# Side-chain swaps in a minibinder against Cas8a1/Cst1

The target is the CRISPR-associated protein Cas8a1/Cst1, subtype I-B/TNEAP, from Thermoanaerobacter sp. YS13.

Target sequence: MDEKWLWKMYFFGQELKKKFLSSKAENKITSLAYRLISALRIGDVNTFMNLIIRTYMSYNMEVPALFVSCINDRDNFCALGYSFVNGLLGTKKDEGVENSEEVVDNE

Starting binder sequence: NESKEERKEMIKIIKNLFKKIREAKKEAKEKPLSKKAQNIYNNMISLYNSITGGDDDDVEEVYKNMSPEDRIKLLKLIVAYQQFKKQFKKEQ

Here is the predicted structure of the unmutated complex.
């Protein structure tokens, strides 16, 4: 899989986040992300795509063609799908989180 | 599991998409297409006919009868339409 696709999906997630914020629909971001993650966890491509279609079309947004590539096989679906969700939430992969060390960071 | 409200939203989306594709078909008849635009158009029409069975008068019935494979084709159709409109506009 082309690593540039992962970055593109992350950017598409951030662009959708911007649309939610500008539409005063910030409260819907977490709900959508949770539903997308739930579909990704069980490989439910149809539920994932329906969520994407309804969301993009309801905001009159262009659906990125990379979503078609996203459904070509299971590895692409999971990798690209999670990258999109990470962009939507505005999160970046954190070194400490992956290792599950229980250090409480007080900012 | 799709809620009643979610189904209504999808039907509205599909109705609007099918309307746009019918308009695109009219536009395509009025002007020669480049080879590139024609290829995109042919793919779009193939997907559209596969989903509708050649009859888009009752979108609720079309949606009700969609197999899981047809729902994946719906995403492909949306993208194909977008590609066609971009290419067609570029060639104006």
């Amino acid at each position: 899989m082309d690593e540039k696709w992962l970055w593109k999906m992350y950017f598409f997630g951030q662009e959708l986040k911007k649309k939610f914020l500008s539409s005063k629909a910030e409260n819907k971001i977490t709900s959508l992300a949770y539903r997308l993650i739930s579909a990704l966890r069980i490989g439910d491509v149809n539920t994932f795509m329906n969520l994407i279609i309804r969301t993009y079309m309801s905001y009159n947004m262009e659906v990125p063609a990379l979503f078609v590539s996203c459904i070509n096989d299971r590895d692409n679906f999971c990798a690209l799908g999670y990258s999109f969700v990470n962009g939507l939430l505005g999160t970046k992969k954190d070194e400490g989180v992956e290792n599950s060390e229980e250090v409480v960071d007080n900012e | 599991n799709e809620s009643k409200e979610e189904r209504k939203e999808m039907i509205k989306i599909i109705k609007n998409l099918f309307k746009k594709i019918r308009e695109a078909k009219k536009e395509a008849k009025e002007k020669p297409l480049s080879k590139k635009a024609q290829n995109i158009y042919n793919n779009m029409i193939s997907l559209y006919n596969s989903i509708t069975g050649g009859d888009d008068d009752d979108v609720e019935e079309v949606y009700k009868n969609m197999s899981p494979e047809d729902r994946i084709k719906l995403l492909k159709l949306i993208v194909a339409y977008q590609q066609f409109k971009k290419q067609f506009k570029k060639e104006q």

All structures and outcomes here are model predictions, untested by experiment.

(1) Swapping Leu75 to Phe and Gln82 to Arg in the binder's fourth helix is predicted to weaken binding greatly. In the parent sequence, the best design so far, Leu75 rests against target Met49, Ile53, Phe67 and Val68, while Gln82 hydrogen-bonds to the backbone of target Val63. The variant cannot be placed reliably, so neither swap can be singled out.

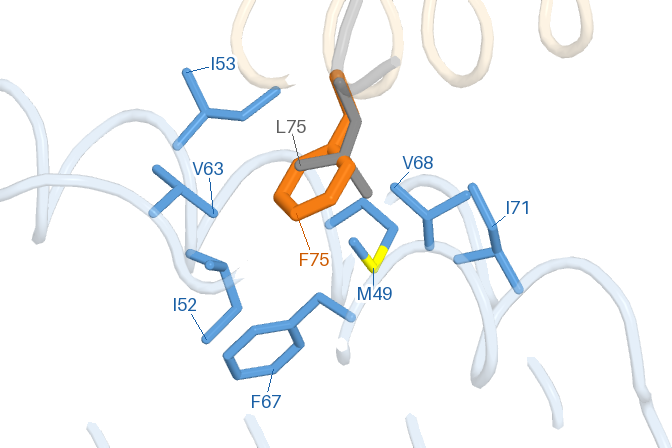
Leu75 to Phe near target Met49, Ile53 and Phe67, with the old side chain gray, the new one orange and target residues blue. Here and below, any dashes link polar atoms that lie close in one sampled model; the description keeps to bonds found in a majority of the models.

(2) Introducing Lys20 to Leu and Val79 to Ala sharply decreases predicted affinity. Position 20, in the first helix, makes no lasting target contact. Val79 meets target Ala65 and Val68, whereas alanine touches Val63 instead, probably leaving this nonpolar patch underfilled.

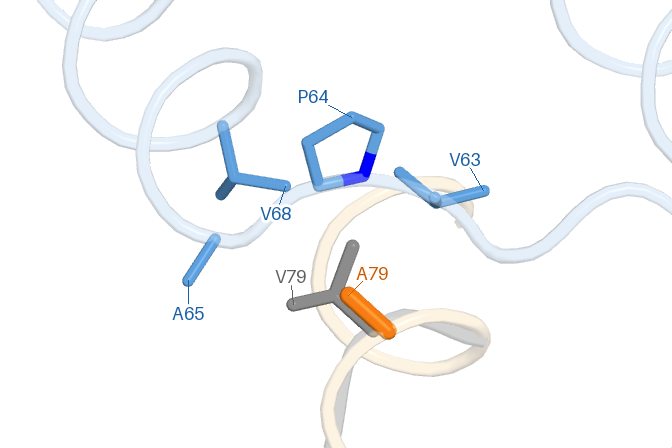
Val79 to Ala beside target Val63, Ala65 and Val68.

(3) Applied to the parent sequence, Lys76 to Val with Ile78 to Leu is expected to disfavor binding strongly. Valine retains the contact with target Val68, and leucine adds target Met57 to Ile53 and Val63. Binder Leu74 loses target Ile53, but the contacts hardly explain so large a drop.

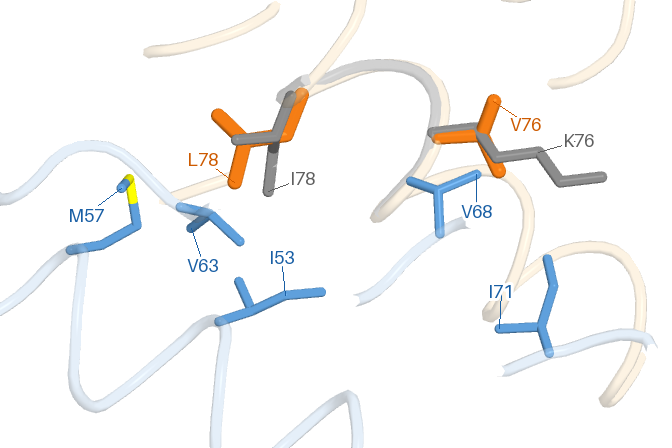
Ile78 to Leu and Lys76 to Val near target Ile53, Met57, Val63 and Val68.

(4) With Ile72 to Arg and Lys86 to Arg, affinity is estimated to be higher than that of the parent sequence. Arg72 keeps the contact with target Ile71 and also reaches Val45, while Arg86 preserves the salt bridge to target Glu62. Binder Ile78 gains target Met57. The broader packing may help, and both swaps are carried forward.

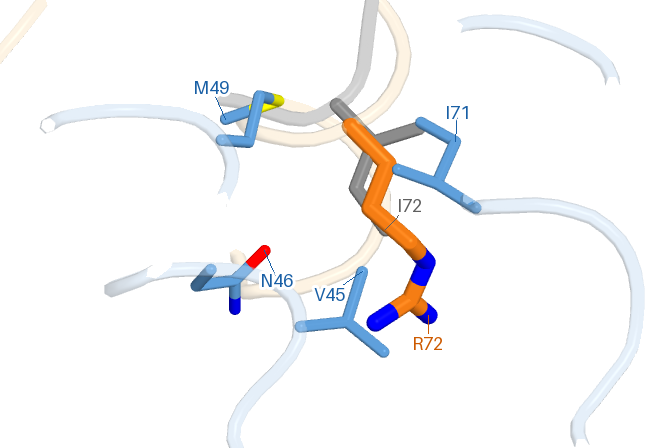
Ile72 to Arg beside target Val45 and Ile71.

(5) Ile78 to Met and Gln82 to Phe in the binder are predicted to weaken binding greatly. No dependable complex emerges. Phenylalanine cannot reproduce glutamine's hydrogen bond to target Val63, and flexible methionine may suit target Ile53 and Met57 less well than branched isoleucine.

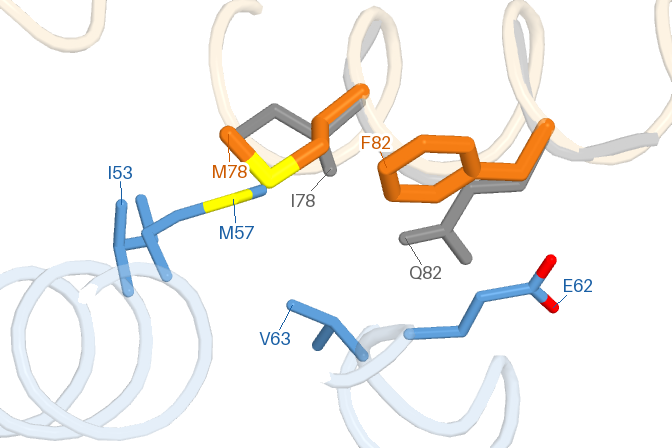
Gln82 to Phe and Ile78 to Met, overlaid on the earlier design's pose, near target Ile53, Met57, Glu62 and Val63.

(6) Introducing Glu9 to His and Arg86 to Lys leaves predicted affinity about unchanged. Histidine, in the first helix, lies against target Arg54 as glutamate did, and lysine supplies the same positive charge to target Glu62. The parent sequence stays.

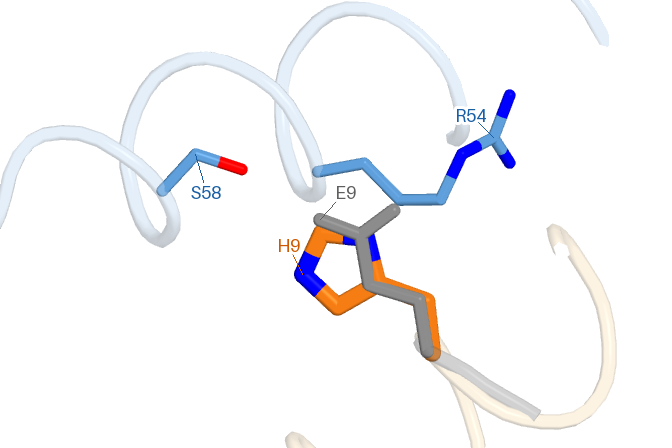
Glu9 to His beside target Arg54 and Ser58.

(7) Applied to the parent sequence, Arg72 to Trp with Arg86 to Lys is expected to disfavor binding strongly. Tryptophan adds target Met49 to Val45 and Ile71, and the salt bridge at position 86 survives. Because Lys86 was tolerated in design 6, the bulky ring is the likelier cause, despite its extra contact.

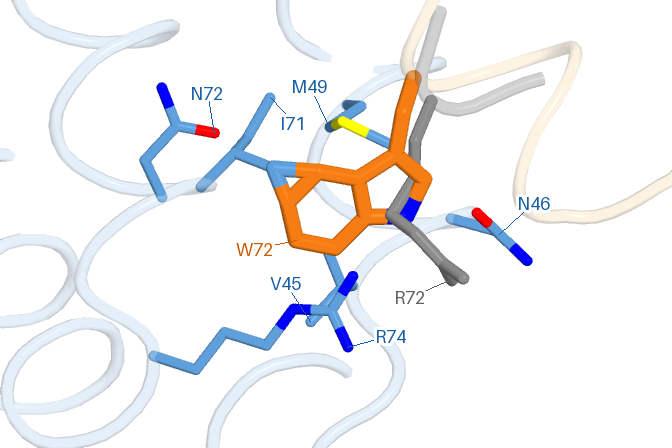
Arg72 to Trp near target Val45, Met49 and Ile71.

(8) The variant with Leu75 to Gln and Val79 to Met has an estimated affinity far below that of the parent sequence. Gln75 hydrogen-bonds to target Asn50 and the Asn46 backbone, but gives up Phe67, Val68 and Ile71. Met79 trades target Ala65 for Val63 and Phe67, and binder Met10 and Leu74 lose target Ile53. The new bonds apparently cannot offset the disturbed packing.

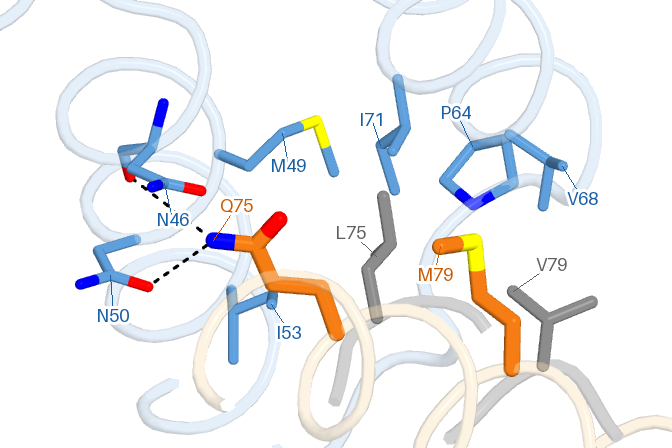
Leu75 to Gln and Val79 to Met near target Asn46, Asn50, Ile53 and Val68.

(9) Arg71 to Lys and Leu75 to Tyr in the binder are predicted to strengthen binding. Position 71 only grazes the target with either residue. Tyr75 leaves target Phe67, Val68 and Ile71, hydrogen-bonds to Asn50 and the Asn46 backbone, and packs against both asparagines, Met49 and Ile53. Glutamine formed those bonds too, so pairing them with a broad ring may be what matters. Binder Glu9 also gains a salt bridge to target Arg54, and the Pro68 backbone a hydrogen bond to target Asn46. Both swaps enter the parent sequence.

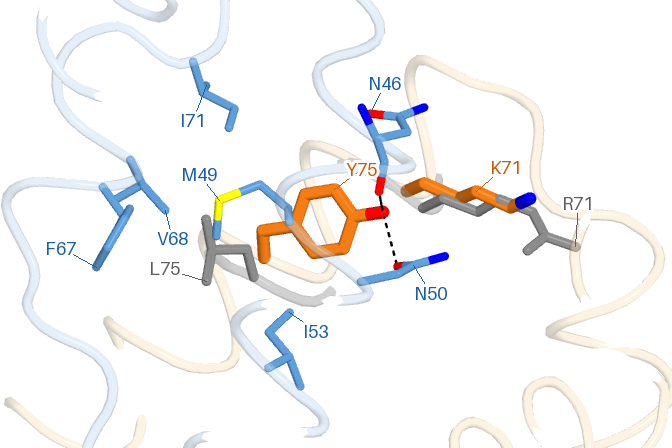
Leu75 to Tyr and Arg71 to Lys near target Asn46, Met49, Asn50 and Ile53.

(10) Introducing Glu9 to Lys and Val79 to Ile has little effect on predicted affinity. Lysine forfeits the salt bridge to target Arg54 but still rests against it. Isoleucine keeps target Ala65 and Val68 and adds Val63. Either both swaps are mild or they cancel, and neither is kept.

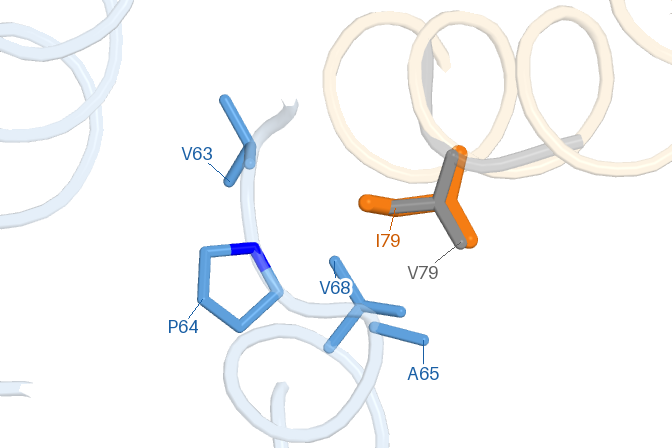
Val79 to Ile beside target Val63, Ala65 and Val68.

(11) Applied to the parent sequence, Tyr75 to Phe with Ile78 to Thr is expected to disfavor binding strongly. Without the hydroxyl, the ring loses both hydrogen bonds and settles among nonpolar target residues, including Ile52, Phe67 and Val68. The smaller, polar Thr78 only brushes target Ile53, which isoleucine covered. Either loss could be responsible.

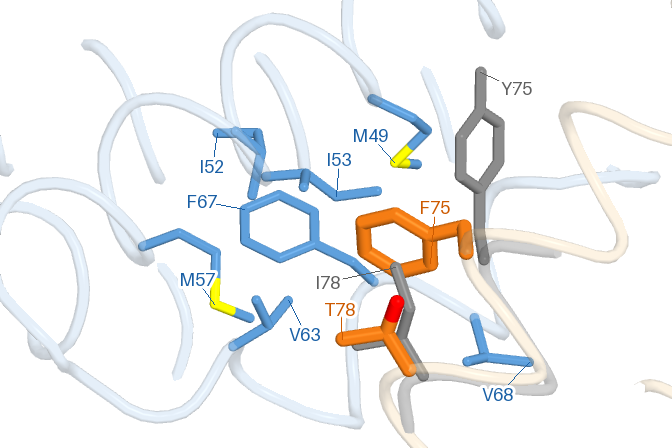
Tyr75 to Phe and Ile78 to Thr near target Ile52, Ile53, Phe67 and Val68.

(12) With Ala37 to Leu and Arg72 to Ile, estimated affinity is close to that of the parent sequence, which is retained. Position 37, in the second helix, has no stable target contact. Isoleucine keeps target Ile71 but lacks the hydrogen bond that arginine now makes to target Asn72, suggesting that this bond is dispensable.

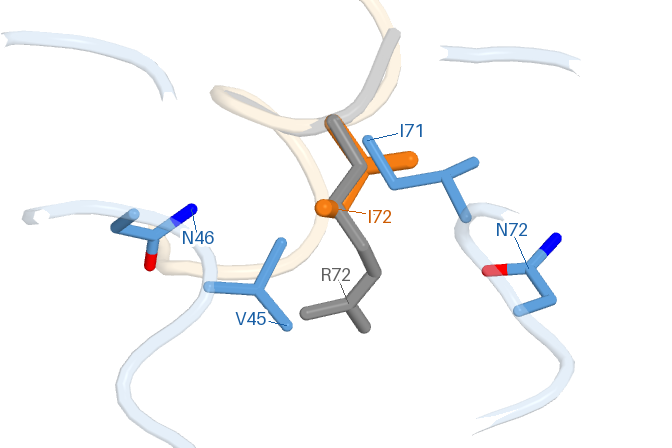
Arg72 to Ile beside target Ile71 and Asn72.

(13) Glu6 to Tyr and Pro68 to His in the binder are predicted to weaken binding greatly. Glu6, in the first helix, forms salt bridges with target Arg35 and Arg54. Tyrosine offers only a hydrogen bond to the former and packing against the latter. His68 keeps the backbone bond to target Asn46 and adds another. The lost charge is a plausible cause, though removing proline may also matter.

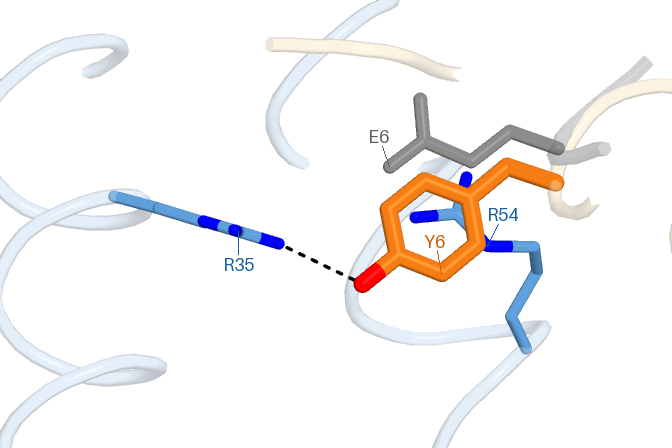
Glu6 to Tyr beside target Arg35 and Arg54.

(14) Introducing Lys71 to Gln and Lys76 to Phe leaves predicted affinity much the same. Position 71 remains at the fringe, near target Asn46. Phe76 adds target Val68 to Ile71, while binder Arg72 loses that isoleucine, so packing may simply be redistributed. The parent sequence stands.

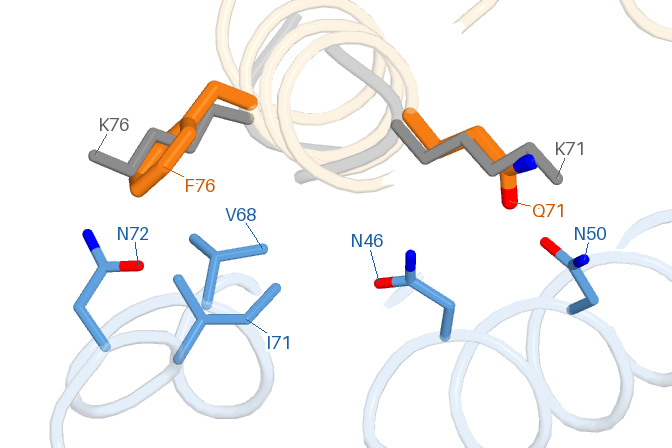
Lys76 to Phe and Lys71 to Gln near target Asn46, Val68 and Ile71.

(15) Applied to the parent sequence, Glu9 to Leu with Ile13 to Tyr is expected to disfavor binding. Leu9 loses target Arg54 altogether, and Tyr13 keeps only Met57 of isoleucine's three target partners, dropping Ile53 and Arg54. The first helix probably sits less snugly as a result.

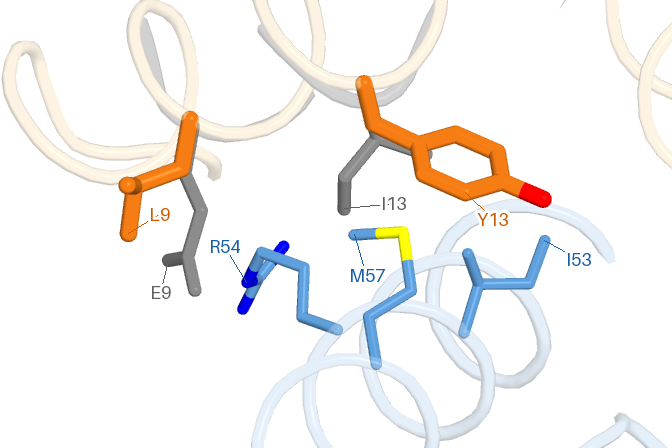
Ile13 to Tyr and Glu9 to Leu near target Ile53, Arg54 and Met57.

(16) The variant with Val62 to Ile and Lys71 to Phe has an estimated affinity near that of the parent sequence. Position 62, in the third helix, does not engage the target steadily, and even phenylalanine at 71 merely skims target Asn46 and Asn50. Neither swap is kept.

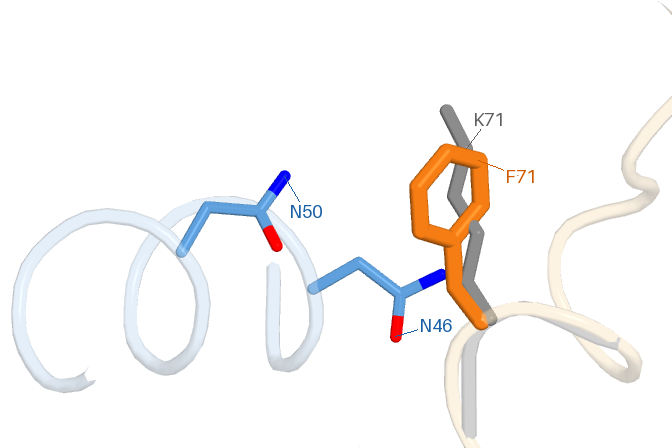
Lys71 to Phe near target Asn46 and Asn50.

(17) Arg72 to Leu and Arg86 to Phe in the binder are predicted to leave binding roughly as it is. Leu72 retains target Ile71 without the bond to Asn72, and Phe86 loses the salt bridge to target Glu62. Neither arginine appears essential at this stage, although both stay in the parent sequence.

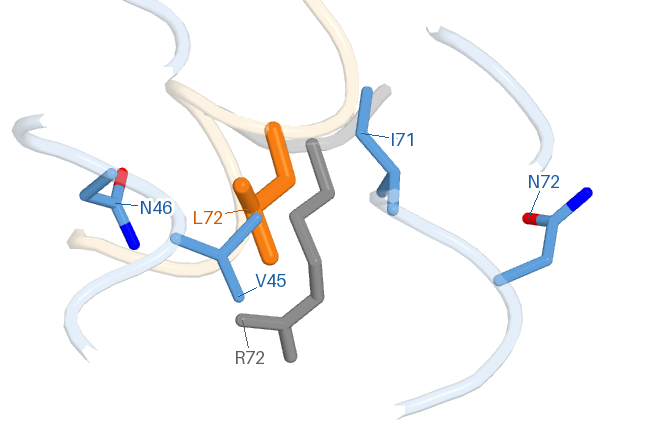
Arg72 to Leu beside target Ile71 and Asn72.

(18) Introducing Pro68 to Gln and Gln82 to Ile sharply decreases predicted affinity. Gln68 adds a hydrogen bond to target Asn46. Ile82 touches target Glu62 and Val63 but cannot bond to the Val63 backbone, and binder Tyr75 loses its bond to target Asn50. The missing bonds may explain the drop, though the lost proline could contribute.

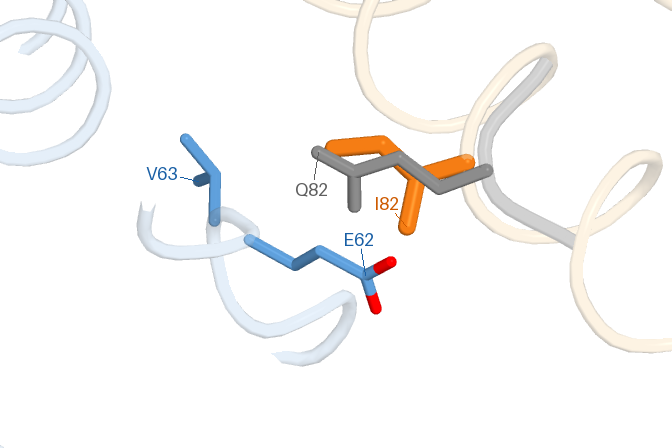
Gln82 to Ile beside target Glu62 and Val63.

The best binder overall is design 9, which carries Arg71 to Lys, Ile72 to Arg, Leu75 to Tyr and Lys86 to Arg. Its interface is modelled with confidence, and it is predicted to bind far better than the starting sequence.

Final binder sequence: NESKEERKEMIKIIKNLFKKIREAKKEAKEKPLSKKAQNIYNNMISLYNSITGGDDDDVEEVYKNMSPEDKRKLYKLIVAYQQFKRQFKKEQ

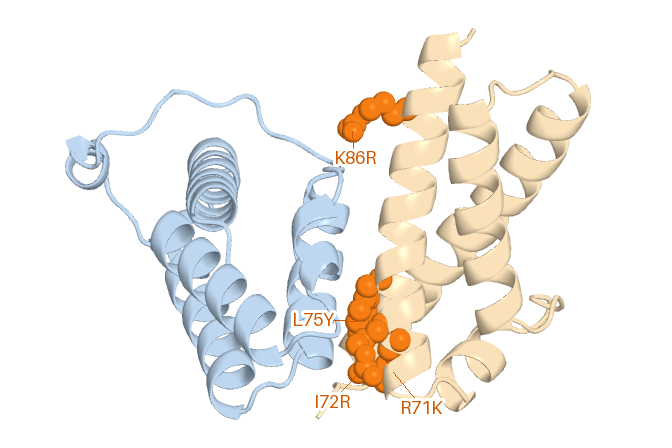
The final complex, with the target pale blue, the binder pale orange and side chains that differ from the start as orange spheres.

Because swaps came in pairs, the lessons for single positions are inferences. The predictions favor a fourth helix centered on Tyr75, whose ring covers target Met49 and Ile53 while its hydroxyl bonds to Asn50 and the Asn46 backbone. Around it they favor branched nonpolar side chains, with Ile78 on target Ile53 and valine or isoleucine at 79 on target Ala65 and Val68. Gln82 supplies a hydrogen bond to the backbone of the target's loop at Val63. In the first helix, they favor acidic Glu6 against target Arg35 and Arg54, and Ile13 across target Ile53, Arg54 and Met57.

Binder positions 71 and 86 are permissive, position 9 accepts histidine or lysine, and position 72 accepts arginine, isoleucine or leucine. The predictions argue against tryptophan at 72, tyrosine at 13, phenylalanine or glutamine at 75, and alanine or methionine at 79. They also caution against replacing Glu6, Pro68, Ile78 or Gln82, since every design that does so fares much worse, even when it gains contacts.